# Designing a minibinder for the chaperone NapD

The target is the chaperone NapD from Alphaproteobacteria.

Target sequence: MSISGLVVHARPEHVAAVRERLLALEGVEIHGVSDAGKLVVTVDVENDHIAADTLIEMQKQEGVLSASLIYNHFEKSDEENLIEKEQVR

Starting binder sequence: SQEDAVLELAALIIIYPKLKKKEDKEEALNHMRRVAEDISPEFLEELIKIARQDPDIESISVTKLGDGYELSFKGKGYSVTLSFKPKQ

Co-folded model of the target and the binder:
């Protein structure tokens, strides 16, 4: 399980379109926006690999000037535990 | 910048109820305190303006208390009070 808090910056006139584009991505919620076009976003996904891919995809969305990670919490998944166990053999 | 610090604190407030482990909640509270100390008092209203847009936050306020401030926020099943002293 991975939950991340991010700030996504868009030009104020593009916020509505950017909001729609970001909400189409897996595990993304938008919780608020500043007058300067900075959106407070969470990404709640299964693992850190998906979270990293989502952050990369956010940066590619039309109208997104930047995306910055604020906080990340991760716990190992069952799949990652299985991989780690086999490597110890 | 002051705006970046406000946004960072807002993000931490929003994430707090989504954390499950006690130690992760404590780490987030310590992080909030560190960020809040860097926010000039005049920007605390901006924090409230942004954070209250989140429908999961039922109330949020900042109150001057002595030489510092007390941040309070509440939602379904949780209530947090955090004291801090601005460095600025």

All structures and outcomes here are computed by a structural model, so they are plausible predictions that no measurement has verified.

## Binder helices 1 and 3 and the loop at position 54

Problem, round 1. What does Leu7→Ile + Asp54→Pro, in helix 1 and the loop after helix 3, do to the starting binder?

Solution. Predicted affinity falls sharply. Ile7 keeps leucine's contacts with target Val7 and Lys38 and adds Ser34, but Pro54 loses aspartate's hydrogen bonds to target His31. Proline has no backbone NH to donate, which may matter, though neither mutation is tested alone. The starting design remains the running best.

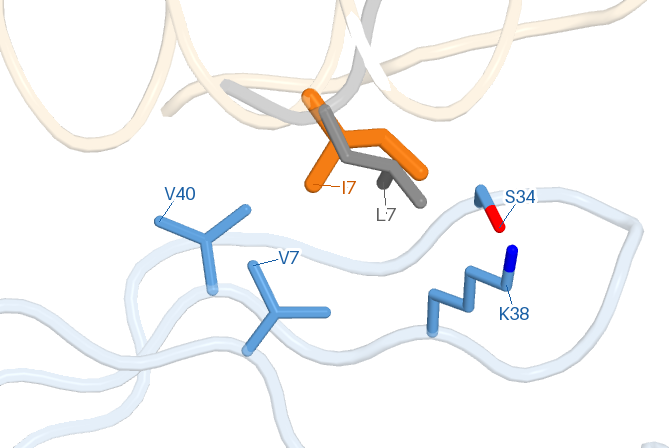
Leu7→Ile near target Val7, Ser34 and Lys38, with the old side chain gray, the new one orange and target residues blue. Throughout, dashed lines are the polar contacts of just the one model drawn; some don't hold up in repeat predictions, and the text doesn't count them.

Problem, round 2. How does Leu12→Met + Gln53→Glu, in helices 1 and 3, fare?

Solution. The pair is predicted to weaken binding greatly and is dropped. Met12 still meets target Tyr71, and Glu53 retains both the contact with target Gly32 and the hydrogen bond to the Val33 backbone. The contacts leave this loss unexplained.

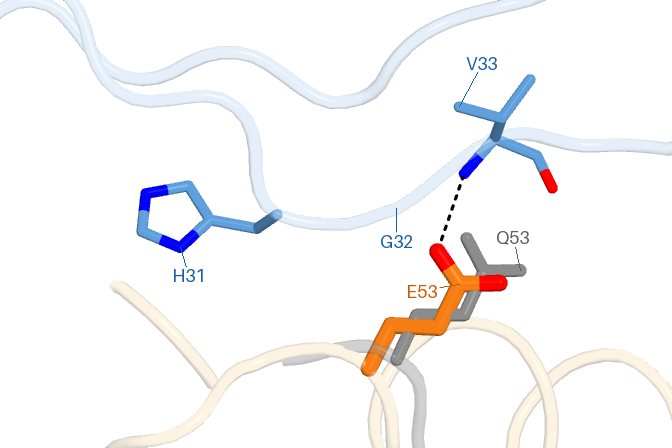
Gln53→Glu beside target His31, Gly32 and Val33.

Problem, round 3. What follows from Glu8→Ala + Lys18→Arg, both in helix 1?

Solution. Predicted affinity hardly moves, so the running best stands. Ala8 still touches target Ile70. Arg18 preserves lysine's contact with target Ile3 and its salt bridge to Glu29, while a new hydrogen bond to Thr42 brings no evident net gain.

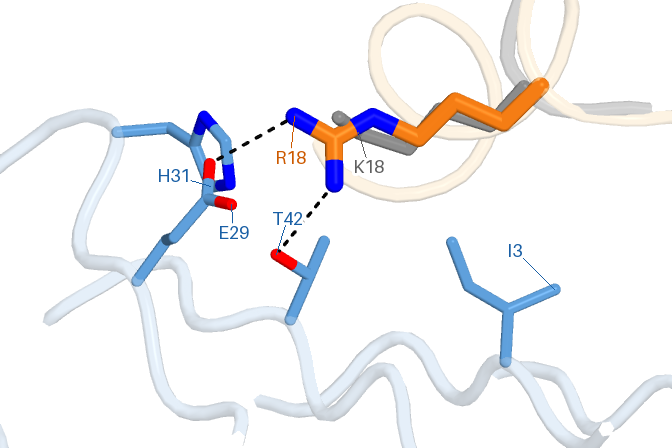
Lys18→Arg near target Ile3, Glu29 and Thr42.

Problem, round 4. What is the effect of Leu7→Met + Ala11→Lys, a helical turn apart?

Solution. The pair is predicted to destabilize the complex and is set aside. Met7 keeps leucine's partners, but position 11 trades target Ile70 for Gly5, Leu6 and Val40. The binder shifts, and its residues 8, 12 and 15 lose touch with target Ile70 or Tyr71. A charge may be poorly accommodated on this nonpolar patch.

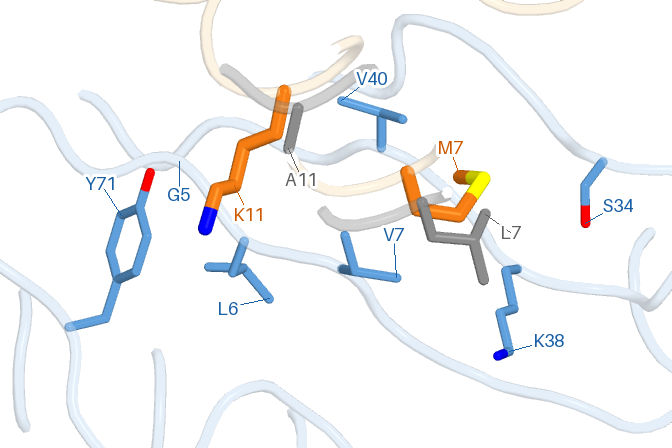
Leu7→Met + Ala11→Lys with target Gly5, Leu6, Val7, Lys38 and Val40.

Problem, round 5. How does the complex respond to Asp4→Gly + Ile50→Met, in helices 1 and 3?

Solution. Affinity is expected to drop steeply, and neither mutation is kept. Gly4 gives up the salt bridge to target Lys38, and glycine generally makes helices less stable. Met50 spreads from target Ser34 onto Gly32, Val33 and Val40. Either change could be responsible.

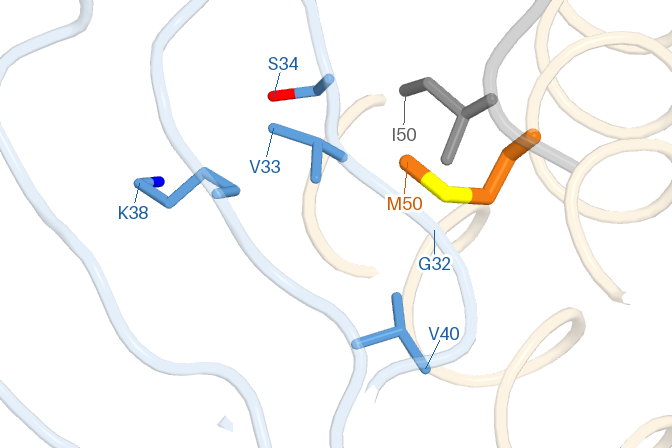
Ile50→Met near target Gly32, Val33, Ser34 and Val40.

Problem, round 6. What does Asp54→Glu do in the loop?

Solution. Predicted binding stays about level, and Asp54 remains. The longer acid reproduces the hydrogen bonds to target His31, including the one between backbones. Binder Ile14 loses contact with target Val40 at no apparent cost.

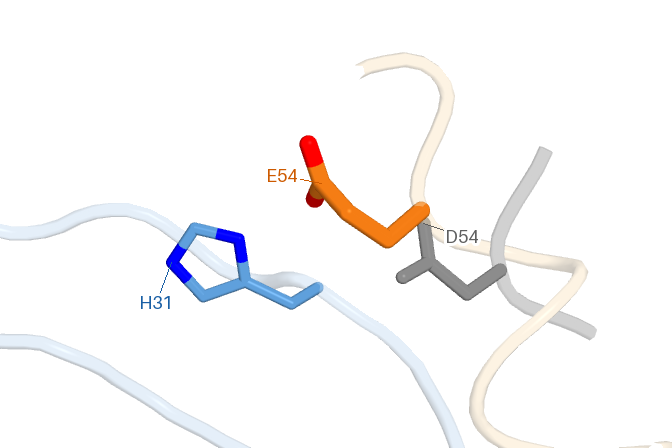
Asp54→Glu beside target His31.

## Along binder helix 1

Problem, round 7. What happens with Leu7→Asn alone?

Solution. It is predicted to diminish binding severely, so Leu7 stays. Asn7 touches the same target residues, Val7 and Lys38. The likely difference is chemical: a polar amide is a poor partner for valine and for the hydrocarbon stem of lysine.

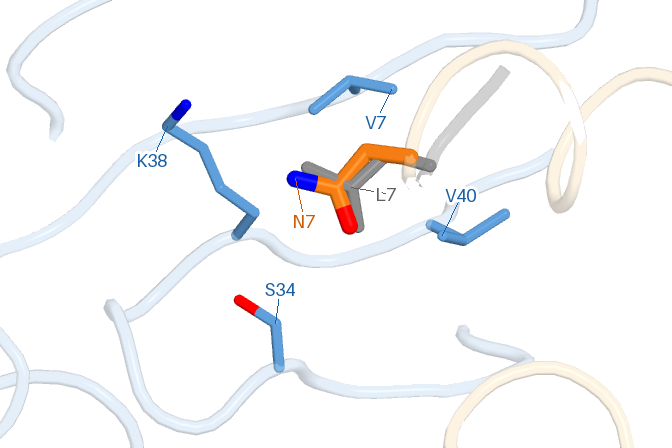
Leu7→Asn near target Val7, Lys38 and Val40.

Problem, round 8. How does shortening a side chain with Ile15→Val play out?

Solution. Predicted affinity is essentially unchanged, and Ile15 is retained. Valine loses target Ser4 but still reaches Tyr71, suggesting that the Ser4 contact contributes little.

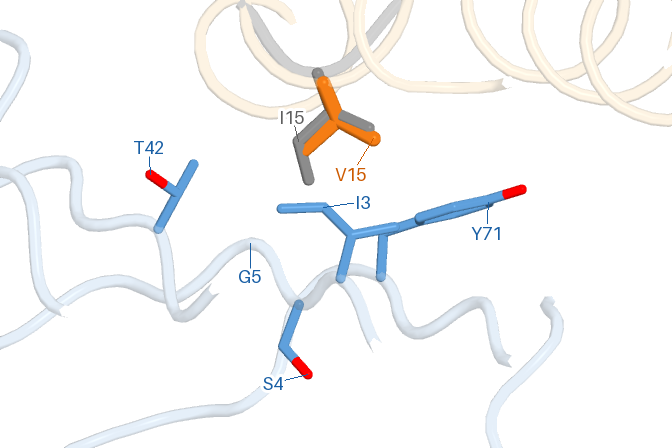
Ile15→Val near target Ser4 and Tyr71.

Problem, round 9. What comes of Ile14→Met?

Solution. Predicted affinity rises, and this design becomes the running best. Met14 keeps target His31 but lets go of Val40, which binder Ala10 now touches, while binder Ile50 gains target Gly32. The flexible, unbranched methionine may let its neighbors settle more closely against the target.

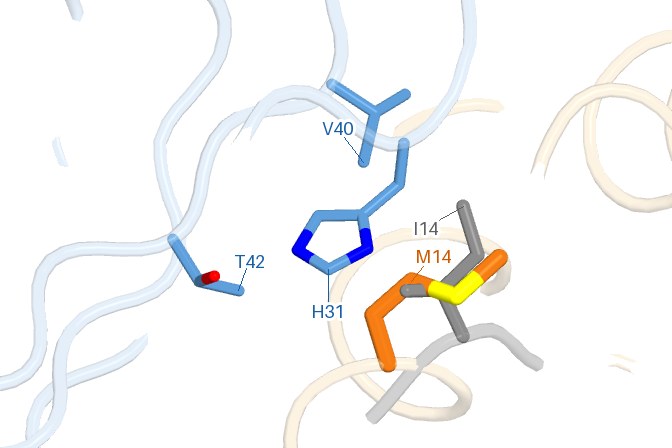
Ile14→Met near target His31, Val40 and Thr42.

Problem, round 10. With Met14 in place, what does Glu3→Leu + Leu7→Lys do?

Solution. The pair is predicted to destabilize the complex profoundly and is discarded. The model cannot place this binder reliably, so its contacts are unknown. Leucine cannot replace Glu3's hydrogen bond to target Ser34 or salt bridge to Lys38, and Lys7 would plausibly put a positive charge beside target Val7 and the likewise positive Lys38.

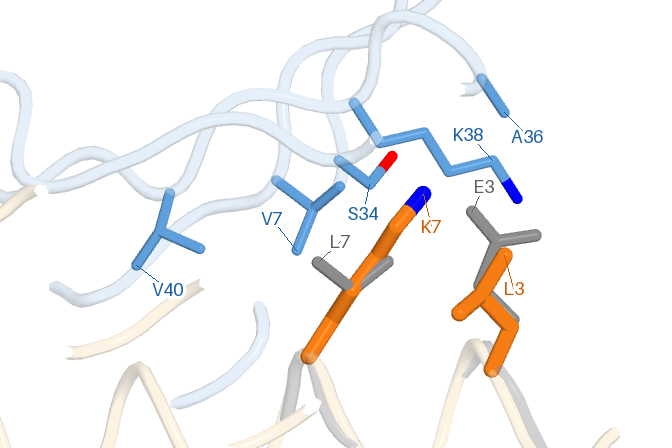
Glu3→Leu + Leu7→Lys, laid onto the earlier design's pose, near target Val7, Ser34 and Lys38.

Problem, round 11. What is the result of Leu7→Met + Ala11→Ile?

Solution. The pair is expected to enhance affinity, and both mutations join Met14 in the running best. Met7 adds target Val40 to Val7 and Lys38. Ile11 reaches target Gly5 and Leu6 while keeping Ile70, though binder Ile15 loses target Ser4, Gly5 and Thr42. The contrast with round 4 suggests that position 11 prefers a hydrophobic side chain to a charge, although that round also lacked Met14.

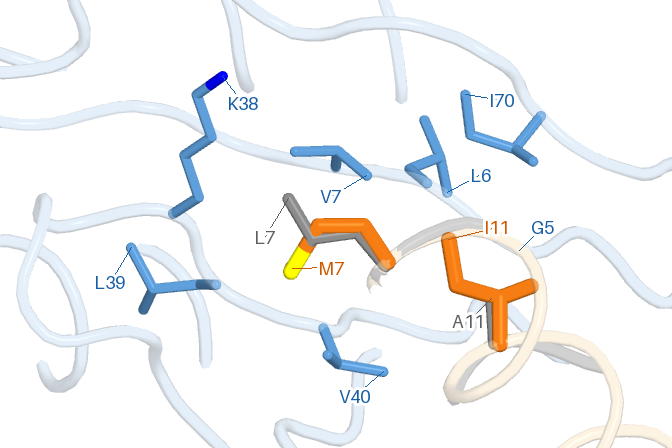
Leu7→Met + Ala11→Ile with target Gly5, Leu6, Val7, Val40 and Ile70.

## Binder helix 3 and the ends of helix 1

Problem, round 12. How does Ile50→Tyr in helix 3 compare with the running best?

Solution. Predicted affinity falls a long way, so Ile50 stays. Tyrosine adds target Val40 to Gly32 and Ser34, but polar links vanish elsewhere: binder Glu3 to target Ser34, Asp4 to Lys38, and Lys18 to Asp44. Binder Asp56 also nears the like-charged target Glu29. The bulky ring probably disturbs the fit.

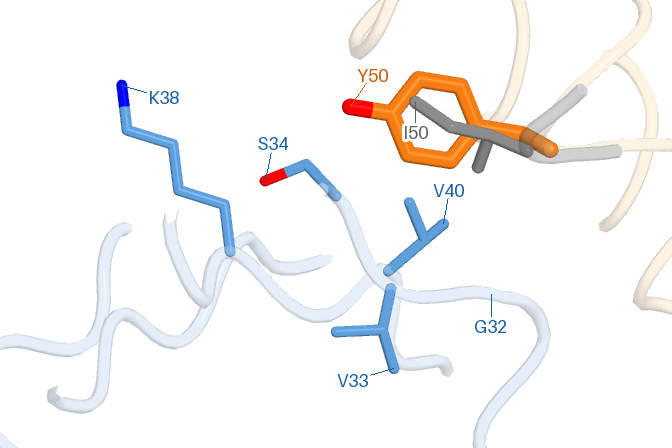
Ile50→Tyr near target Gly32, Ser34 and Val40.

Problem, round 13. What does Ile15→Val + Lys18→Met do late in helix 1?

Solution. The pair is expected to leave affinity much the same and is not adopted. Val15 keeps target Tyr71 and adds Ile3. Met18 still rests against target Ile3 and Thr42 but forfeits the salt bridges to Glu29 and Asp44, which therefore seem dispensable here.

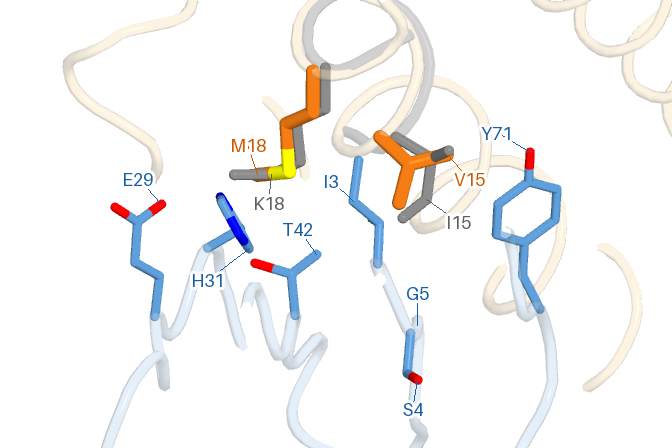
Ile15→Val + Lys18→Met with target Ile3, Glu29, Thr42 and Tyr71.

Problem, round 14. What about Glu3→Met, at the start of helix 1?

Solution. No real change in binding is predicted, and Glu3 remains. Methionine only grazes target Ser34, losing the hydrogen bond there and the salt bridge to Lys38. This tolerance hints that Lys7 was the greater burden in round 10.

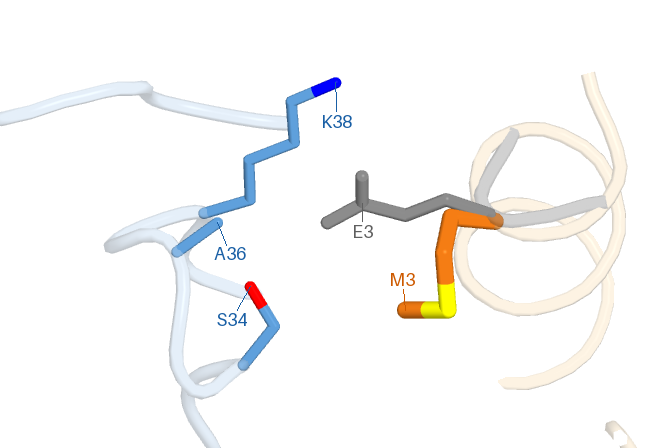
Glu3→Met near target Ser34, Ala36 and Lys38.

Problem, round 15. Where does Ile15→Gln + Lys18→Phe lead?

Solution. The pair is predicted to weaken binding drastically and is rejected. Gln15 loses target Tyr71 and finds no lasting partner, while Phe18 leaves its site and merely brushes target Lys38. Binder Leu12 also loses Tyr71, and Glu3 and Asp4 lose their salt bridges. Polarity at 15, bulk at 18, or both may dislodge the helix.

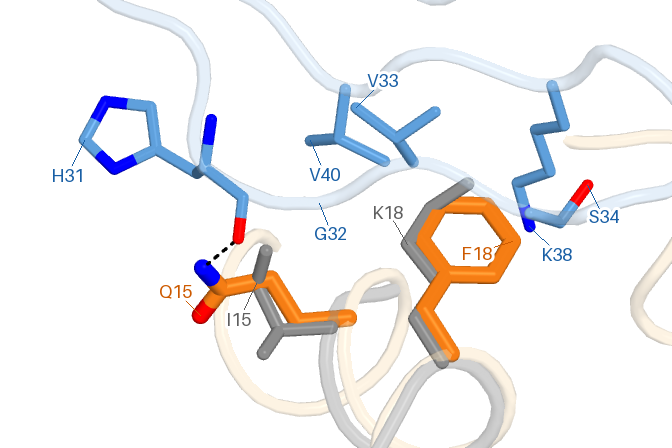
Ile15→Gln + Lys18→Phe, with the old binder laid onto the new pose, near target His31, Ser34, Lys38 and Val40.

Problem, round 16. What is the outcome of Glu3→Met + Lys18→Ile?

Solution. Predicted affinity holds roughly steady, leaving the running best in place. Met3 again only skims target Ser34. Ile18 keeps just target Ile3, while binder Ile15 picks up Thr42. Even together, the salt bridges from positions 3 and 18 appear expendable.

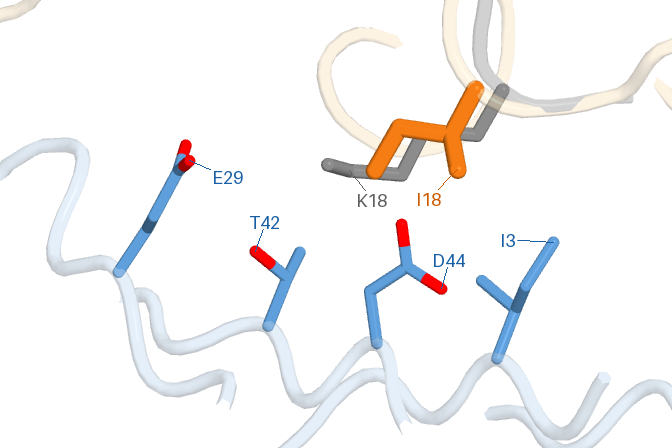
Lys18→Ile near target Ile3, Glu29, Thr42 and Asp44.

## What NapD wants from a binder

The best design overall comes from round 11 and carries Leu7→Met + Ala11→Ile + Ile14→Met. Its predicted affinity is far above the starting design's, and its interface is modelled with confidence.

Final binder sequence: SQEDAVMELAILIMIYPKLKKKEDKEEALNHMRRVAEDISPEFLEELIKIARQDPDIESISVTKLGDGYELSFKGKGYSVTLSFKPKQ

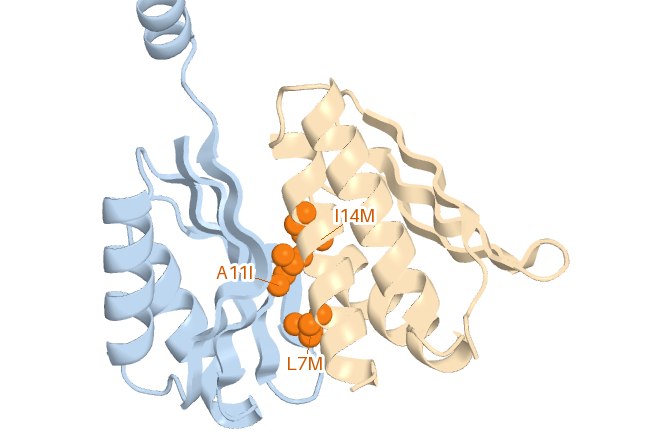
The whole final complex, with the target pale blue, the binder pale orange and side chains that differ from the start as orange spheres.

The predictions favor a hydrophobic face on binder helix 1, lying across the target's strands. That means methionine at 7 against target Val7, Lys38 and Val40, isoleucine at 11 against Gly5, Leu6 and Ile70, and methionine at 14 against His31. Only Met14's benefit is shown in isolation. Position 15 accepts isoleucine or valine against target Tyr71.

The predictions also favor keeping binder Ile50 against target Gly32 and Ser34, and an acid at 54 hydrogen bonded to His31. Binder Asp4, Leu12 and Gln53 are prudent to retain, though each was changed only in a pair. Positions 3, 8 and 18 appear more forgiving.

The changes to avoid, on these predictions, are polar or charged side chains at 7 and tyrosine at 50. Lysine at 11, glutamine at 15, phenylalanine at 18, methionine at 50 and proline at 54 are suspect on the evidence of paired mutations.